# Interface mutations in a minibinder for a bacterial methylated-DNA--protein-cysteine methyltransferase

Target methyltransferase: MQIDTYNTPIGFIELSHNNNVLYRLNFVSKDNGSKSDFGNMVYKQLCEYFNGERKYFEIAYELIGTSFQKNVWNALLKISYGQTRSYKDIAIDIASPKAFRAVGMANNKNPIPIIVPCHRVIGSDGGLVGYGGGLDIKIKLLQLEGVAI

Starting binder, 93 residues: HLAELEELRRQFSAGEISVEDAFIQLMIIIDSYLEDTGMPLSEMFAGTGDPELDFKNDDDLYKFYNKAMASPKAKAEEAFKRYAERAYKVMSQ

Predicted starting complex, target first:
Amino acid sequence: MQIDTYNTPIGFIELSHNNNVLYRLNFVSKDNGSKSDFGNMVYKQLCEYFNGERKYFEIAYELIGTSFQKNVWNALLKISYGQTRSYKDIAIDIASPKAFRAVGMANNKNPIPIIVPCHRVIGSDGGLVGYGGGLDIKIKLLQLEGVAI
Amino acid sequence: HLAELEELRRQFSAGEISVEDAFIQLMIIIDSYLEDTGMPLSEMFAGTGDPELDFKNDDDLYKFYNKAMASPKAKAEEAFKRYAERAYKVMSQ
């Protein structure tokens, strides 16, 4: 497992990858100084996203988790740039219509935020709930995408 | 709901399910119970005397879950047992 760190408009991010497959994106407070050809390619796409030039990612990744978690994360991938869904919408999409807090738990454990768009899930009333790493980051990502909040 | 919770607790005690999957399955059971009864989450966990289970909103639940998952296995398992026991008491009357 190789770990690279990059500076972005929303702070430092840490990329965990192996054999050109991304496994994790973390928000971190320090630059560890590591870089790689794969990390540079992911970072380039992230820069294009933050500049408003990219709306979808072309990055090989693997989502590791329970079956329920992977169902949730795969449903997130269907949410288009600049659009949002509610936790209840996701619960319905995965055929567990009552399980919206369980969806929130899975959304909070998303291993690859931004690329897997957990920030695009909001409360039915438009409320911002369940963003584990920082509500500020969720707000910045939604504003970047042109979502009124 | 109660029968599903009893089976989940059996699976967990038997080592048949990971603590992370057990938390998720328990929340699915709790979500179903709260939806069917109209009970708010805060009511289910009110008055326990356990400050870590004093969920005023869904964010408090997510913080509890995230803290448990970042903890050593034994501590995460203890958190699950406390969470499950409270749900059991409410569902069993």

The target site comprises a patch around Thr66, Phe68 and Gln69 and a stretch from Lys98 to Lys109, with Val129 nearby. The binder meets it mainly through helices 2 and 4. All structures and binding outcomes are computed, not measured. Each trial mutates the best design so far, called the parent, and is compared with it.

## 1. Glu35→Asp/Tyr65→Phe

The Glu35→Asp/Tyr65→Phe variant is predicted to bind better and becomes the parent. On helix 2, the shorter Asp35 still lies against target Lys98. On helix 4, Phe65 keeps the tyrosine's contacts with target Met105 and Lys109, whose long nonpolar stretches may suit a ring without a hydroxyl. The unchanged contacts do not reveal which mutation helps.

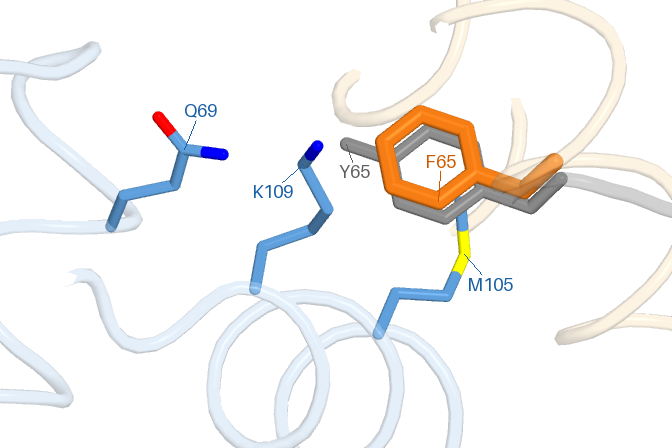
Tyr65→Phe beside target Gln69, Met105 and Lys109, with the old side chain gray, the new one orange and target residues blue. The close-ups each come from a single predicted structure, whose polar contacts are dashed; some don't hold up in repeat predictions, and the text doesn't count them.

## 2. Ile24→Asp/Met27→Gln

In terms of predicted binding, Ile24→Asp/Met27→Gln is an improvement, and it is carried forward. Both positions lie on helix 2. Ile24 rested on target Phe68 and Gln69; Asp24 keeps Phe68 and hydrogen-bonds to target Thr66, which binder Glu20 now also touches. Gln27 retains the methionine's contacts with target Arg101, Ala102 and Met105. Pairing a carboxylate with the threonine is a plausible source of the gain, though neither mutation is isolated.

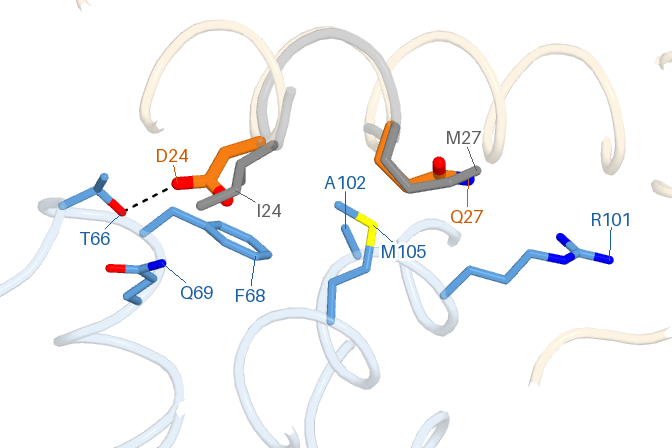
Ile24→Asp and Met27→Gln with target Thr66, Phe68, Gln69, Arg101, Ala102 and Met105.

## 3. Glu20→Arg/Leu61→Tyr

Given Glu20→Arg/Leu61→Tyr, the variant is expected to fall far short of the parent in binding. In the parent, Glu20 hydrogen-bonds to target Gln69, and Leu61 on helix 4 sits against target Arg101 and Met105. The variant has no reliable modelled placement. Either the charge reversal or the added bulk near Arg101 could be responsible.

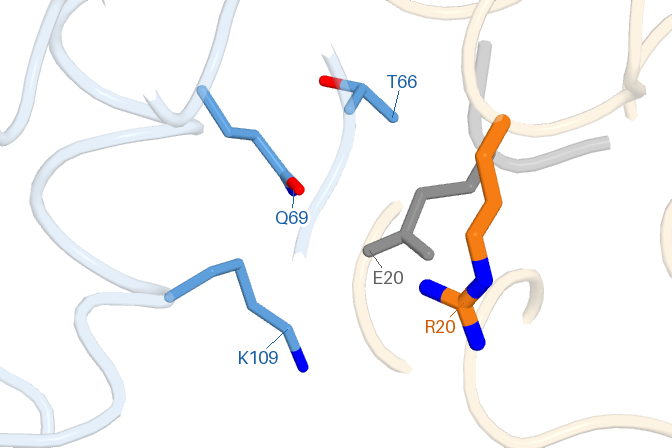
Glu20→Arg near target Thr66, Gln69 and Lys109.

## 4. Leu34→Phe/Met69→Phe

With Leu34→Phe/Met69→Phe in place, the binder is predicted to bind more loosely. Before and after, binder positions 34 and 69 only graze target Arg101 and Lys109, respectively. Elsewhere, binder Asp31 loses its salt bridge to Arg101, and Glu20 loses its Thr66 contact and Gln69 hydrogen bond. The rings may disturb neighboring residues while adding little themselves.

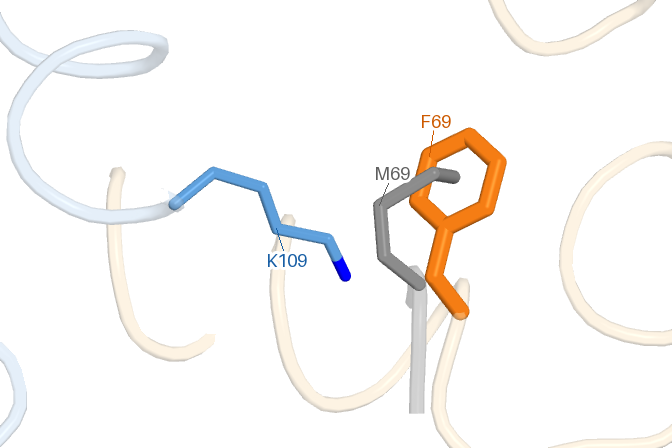
Binder Met69→Phe beside target Lys109.

## 5. Phe23→Ile/Asp31→Trp

Predicted affinity with Phe23→Ile/Asp31→Trp is sharply diminished, and no dependable binding arrangement emerges. Phe23 only brushed target Met105. Asp31, midway along the binding face of helix 2, formed a salt bridge with target Arg101 and accepted hydrogen bonds from the backbone of Arg101 and Ala102. Tryptophan can do neither, making it the likelier cause.

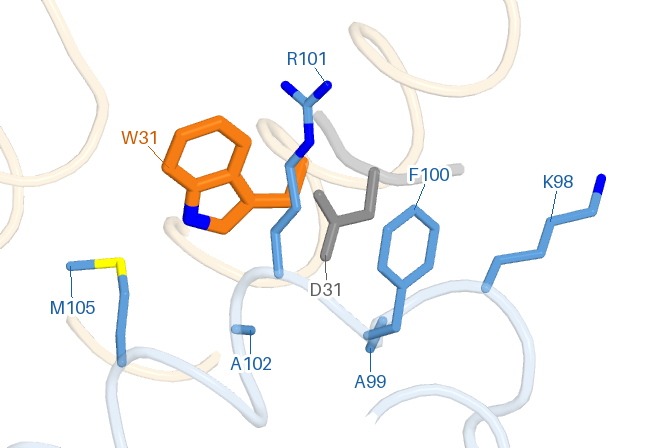
Asp31→Trp beside target Lys98 to Ala102 and Met105.

## 6. Asp24→Asn/Leu61→Phe

Carrying Asp24→Asn/Leu61→Phe, the design is predicted to be a much weaker binder. Asn24 loses the aspartate's hydrogen bond to target Thr66 and its Phe68 contact, and binder Glu20 also leaves Thr66. Phe61 preserves the leucine's contacts with target Arg101 and Met105. The neutral amide appears a poor substitute for the carboxylate, although the larger ring may contribute.

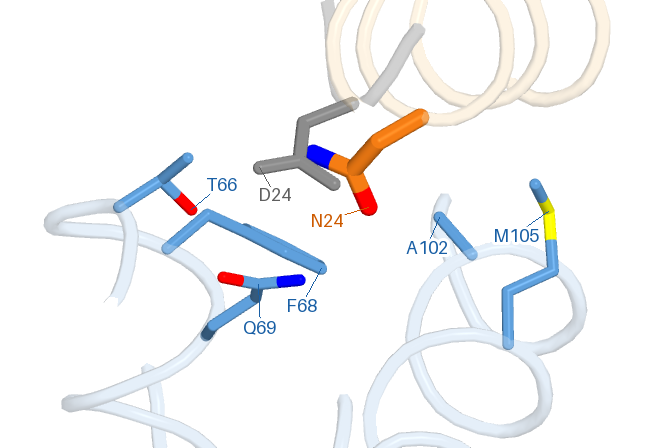
Asp24→Asn with target Thr66, Phe68, Gln69, Ala102 and Met105.

## 7. Leu34→Phe/Asp59→Gly

The Leu34→Phe/Asp59→Gly variant is predicted to bind worse and is dropped. Gly59 gives up a faint contact with target Val129 and may loosen helix 4. Phe34 again only skims target Arg101, and the salt bridge from binder Asp31 disappears as in trial 4. That repetition suggests phenylalanine here interferes with the charge pair.

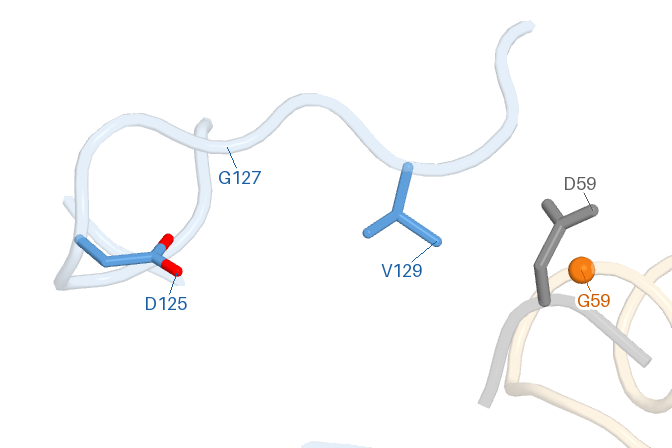
Asp59→Gly near target Asp125, Gly127 and Val129.

## 8. Asp21→Ser/Asp31→Glu

For predicted binding, Asp21→Ser/Asp31→Glu is neither a clear gain nor a loss, so the parent stays. Glu31 keeps the salt bridge to target Arg101 and the backbone hydrogen bonds, adding one to Phe100. Ser21 has less contact with target Thr66, and binder Gln27 leaves Arg101. The site seems able to accept a longer side chain at 31 if it still ends in a carboxylate.

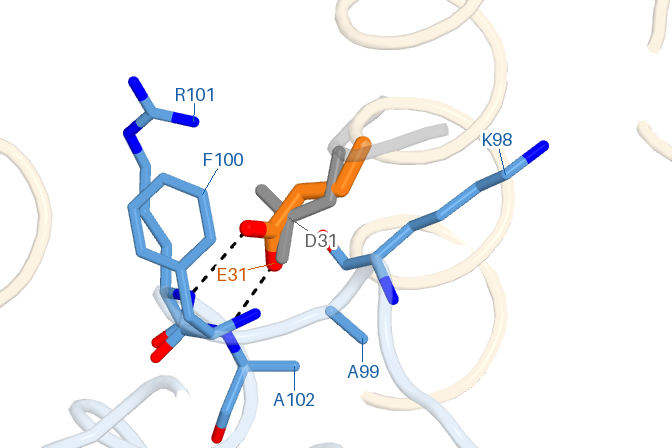
Asp31→Glu beside target Lys98 to Ala102.

## 9. Phe23→Asn/Tyr62→Phe

Given Phe23→Asn/Tyr62→Phe, binding is expected to fall short of the parent's. Position 23 remains marginal to target Met105. On helix 4, Phe62 keeps the tyrosine's contacts with target Gly104 and Met105 but trades Asn108 for Arg101 and Val129. Binder Phe65 loses Lys109, and Glu20 loses Thr66. The hydroxyl may help orient the ring, though Asn23 could also weaken the binder's own packing.

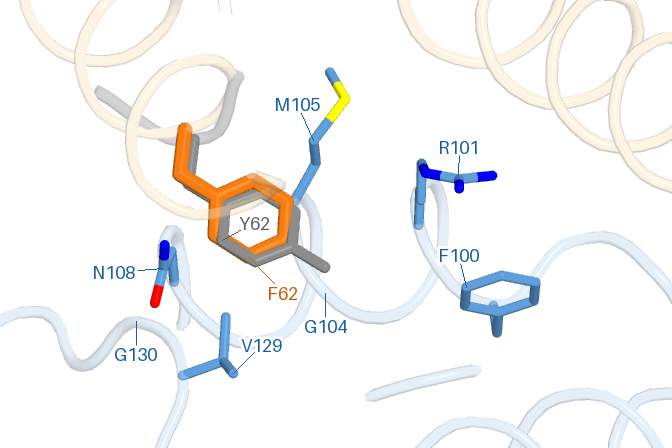
Tyr62→Phe among target residues including Arg101, Gly104, Met105, Asn108 and Val129.

## 10. Ile28→Lys/Asp31→Tyr

Once Ile28→Lys/Asp31→Tyr is introduced, the binder is predicted to bind far more loosely, with no trustworthy docking geometry. Lysine puts a charge where Ile28 made a hydrophobic contact with target Phe68. Tyrosine removes the carboxylate that held target Arg101 and the adjacent backbone. Either change could be damaging.

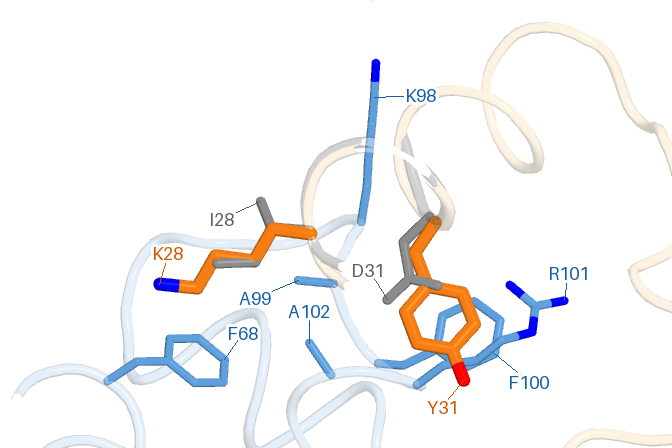
Ile28→Lys and Asp31→Tyr, laid onto the parent's pose, with target Phe68 and Lys98 to Ala102.

## 11. Asp31→Glu/Asp35→Trp

Asp31→Glu/Asp35→Trp greatly diminishes predicted affinity. The binder shifts, and Glu31 retains only a fleeting contact with target Ala102. In the parent, Asp35 forms a salt bridge with target Lys98, whereas Trp35 finds no consistent partner. Since Glu31 was tolerated in trial 8, suspicion falls mainly on the tryptophan.

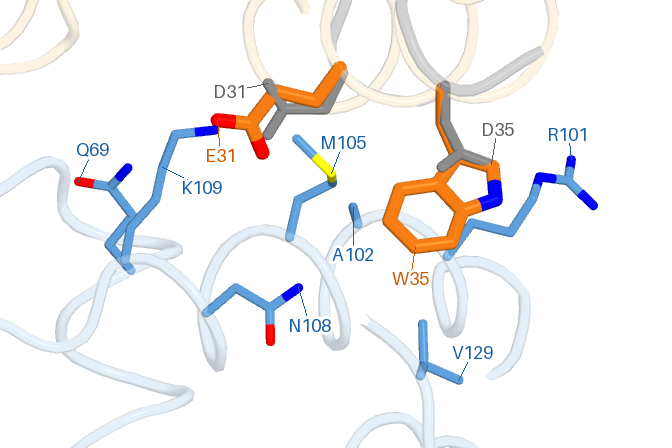
Asp31→Glu and Asp35→Trp, with the parent laid onto the new pose, and target residues including Arg101, Ala102 and Met105.

## 12. Asp21→Tyr/Leu34→Ala

Carrying Asp21→Tyr/Leu34→Ala, the design is predicted to bind about as well as the parent, which is retained. Tyr21 makes less contact with target Thr66 than the aspartate did, while Ala34, like leucine, hardly reaches target Arg101. Binder Phe23 settles against Met105 as Glu20 loses its Thr66 contact and Gln69 hydrogen bond. These changes may offset each other.

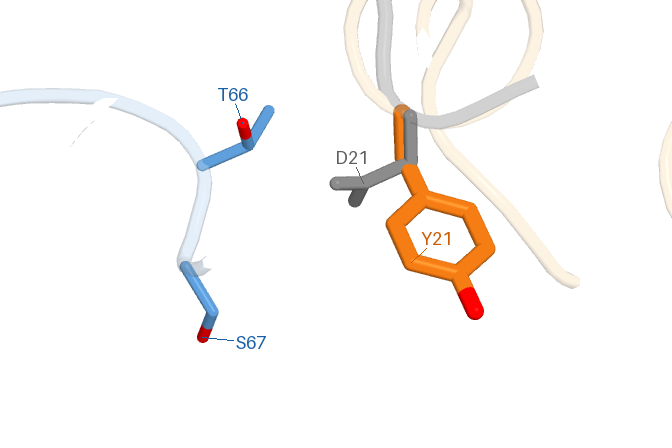
Asp21→Tyr beside target Thr66 and Ser67.

## 13. Asp24→Ile/Asp35→Glu

The Asp24→Ile/Asp35→Glu variant, which restores the starting residue at both positions, is predicted to bind worse. Ile24 returns to target Phe68 and Gln69, giving up the Thr66 hydrogen bond. Glu35 touches target Lys98 without the salt bridge. The result supports the pair of aspartates but does not apportion credit between them.

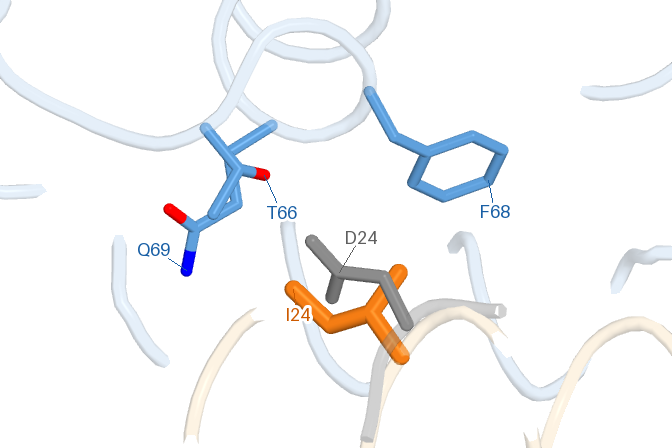
Asp24→Ile with target Thr66, Phe68 and Gln69.

## 14. Leu34→Met/Tyr62→Glu

In predicted binding, Leu34→Met/Tyr62→Glu is a large step backward. Met34 makes fuller contact with target Arg101, and Glu62 gains a hydrogen bond to Asn108 but no longer covers Gly104. Binder Gln27 loses Arg101, and Glu20 loses its Thr66 contact and Gln69 hydrogen bond. A flexible acid probably fits the flat surface at the glycine less well than a ring.

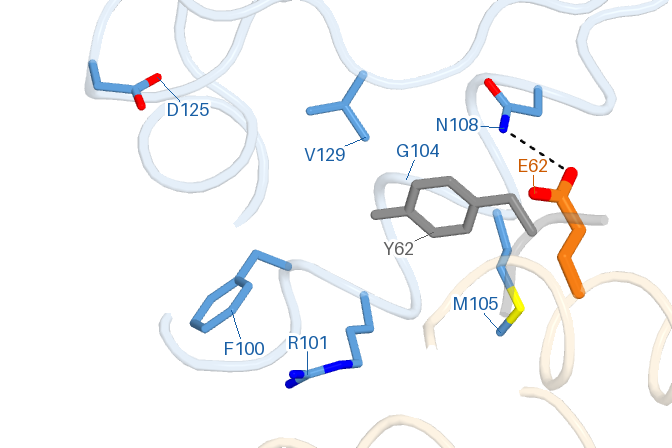
Tyr62→Glu among target residues including Arg101, Gly104, Met105 and Asn108.

## 15. Gln27→Met/Leu61→Ala

With Gln27→Met/Leu61→Ala, the variant is expected to bind much less well than the parent. Met27 touches the same target residues as glutamine, but Ala61 no longer reaches Arg101 or Met105. Binder Asp58 stops resting against Arg101, and Glu20 loses its hydrogen bond, although Met69 gains Met105. A gap left by the leucine is a likely cause, with the reversal at 27 possibly adding to it.

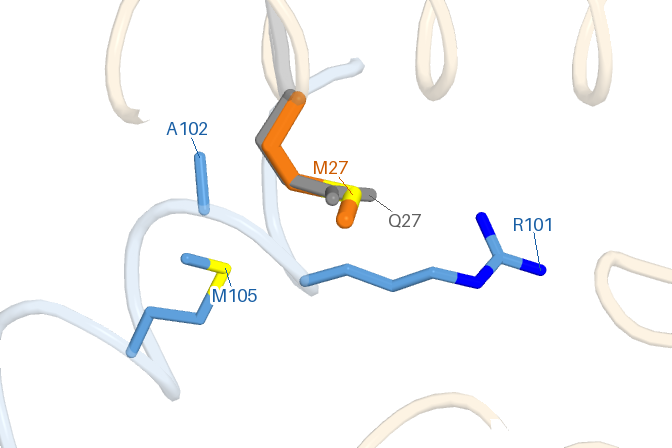
Gln27→Met with target Arg101, Ala102 and Met105.

## 16. Asp24→Gln/Ile28→Trp

Once Asp24→Gln/Ile28→Trp is made, modelled binding is far looser. Both positions still touch target Phe68, but the binder moves, and Gln24 hydrogen-bonds to the backbone of target Ala102 instead of Thr66. The longer amide and bulky indole may together displace helix 2.

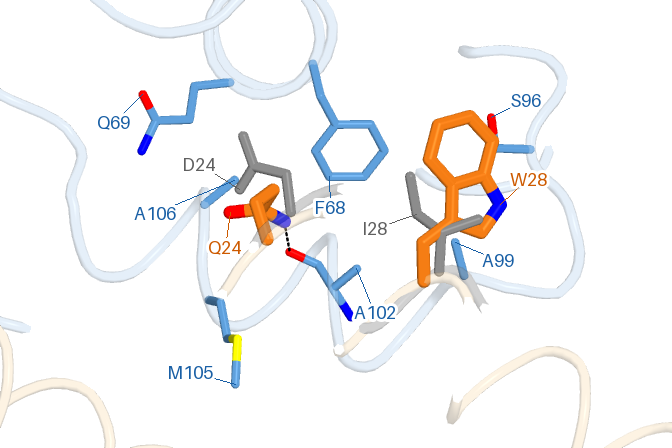
Asp24→Gln and Ile28→Trp among target residues including Phe68, Gln69, Ala99 and Ala102.

## 17. Asp24→Ser/Asp58→Asn

Predicted affinity falls steeply with Asp24→Ser/Asp58→Asn, and the binder adopts a different orientation. Ser24 leaves target Thr66 and Phe68 for weak contacts with Asn108 and Gly130. On helix 4, Asp58 formed a salt bridge with target Arg101; Asn58 instead hydrogen-bonds to Asp125 and touches Gly127. Removing both acids apparently releases the anchors that set the original orientation.

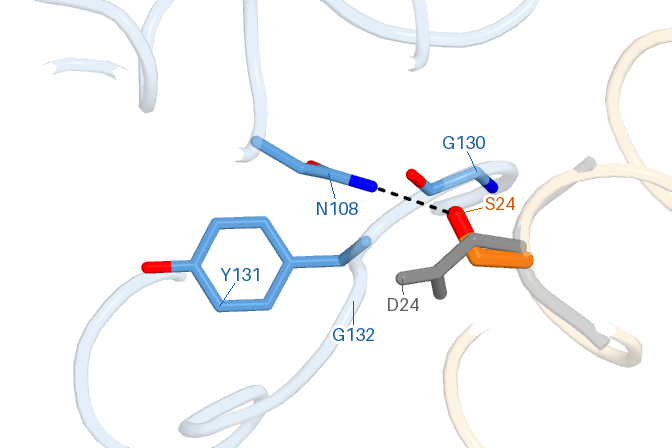
Asp24→Ser, with the parent laid onto the new pose, near target Asn108, Gly130, Tyr131 and Gly132.

## 18. Asp31→Met/Phe65→Asn

Carrying Asp31→Met/Phe65→Asn, the design is predicted to be a far weaker binder, and its position on the target is unresolved. Methionine cannot replace the carboxylate at target Arg101, and asparagine offers little of the ring surface that met target Met105 and Lys109. As in trials 5 and 10, losing the acid at 31 accompanies a severe decline, though always alongside another mutation.

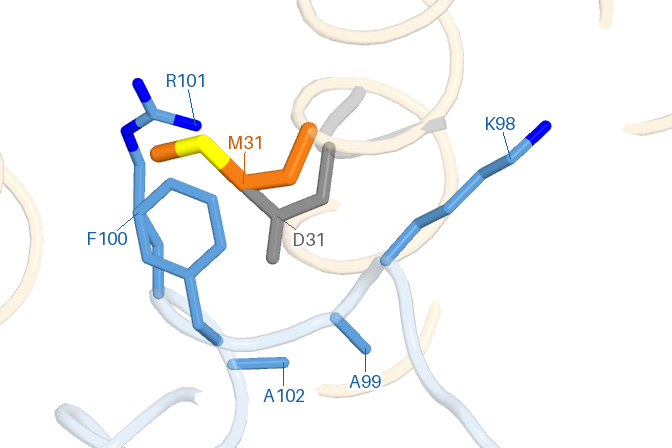
Asp31→Met, laid onto the parent's pose, with target Lys98 to Ala102.

## Final design

The best design is that of trial 2, carrying Ile24→Asp/Met27→Gln/Glu35→Asp/Tyr65→Phe. It is predicted to bind far better than the start, with a confidently modelled interface.

Final binder: HLAELEELRRQFSAGEISVEDAFDQLQIIIDSYLDDTGMPLSEMFAGTGDPELDFKNDDDLYKFFNKAMASPKAKAEEAFKRYAERAYKVMSQ

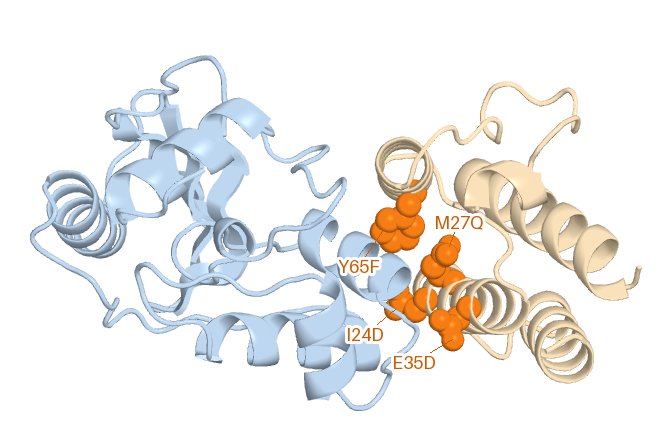
The final complex, with the target pale blue, the binder pale orange and side chains that differ from the start as orange spheres.

## What the target asks of a binder

The predictions favor acids around the target's basic stretch. Binder position 31 calls for Asp, or possibly Glu, to engage Arg101 and the adjacent backbone. Asp58 also pairs with Arg101, while Asp35 and Asp36 pair with Lys98. At the other patch, Asp24 is favored against Thr66, with Glu20 reaching Gln69.

Beside these polar anchors, the models favor close packing: Ile28 on target Phe68, Gln27 and Leu61 on Arg101 and Met105, Tyr62 over Gly104, and Phe65 on Met105 and Lys109. Binder position 21 appears tolerant, and position 34 accepts alanine.

The predictions argue against removing the acids at 24, 31, 35 or 58, against phenylalanine at 34, and against shrinking Leu61 or losing the rings at 62 and 65. Because all mutations were made in pairs, these preferences for single positions remain inferences.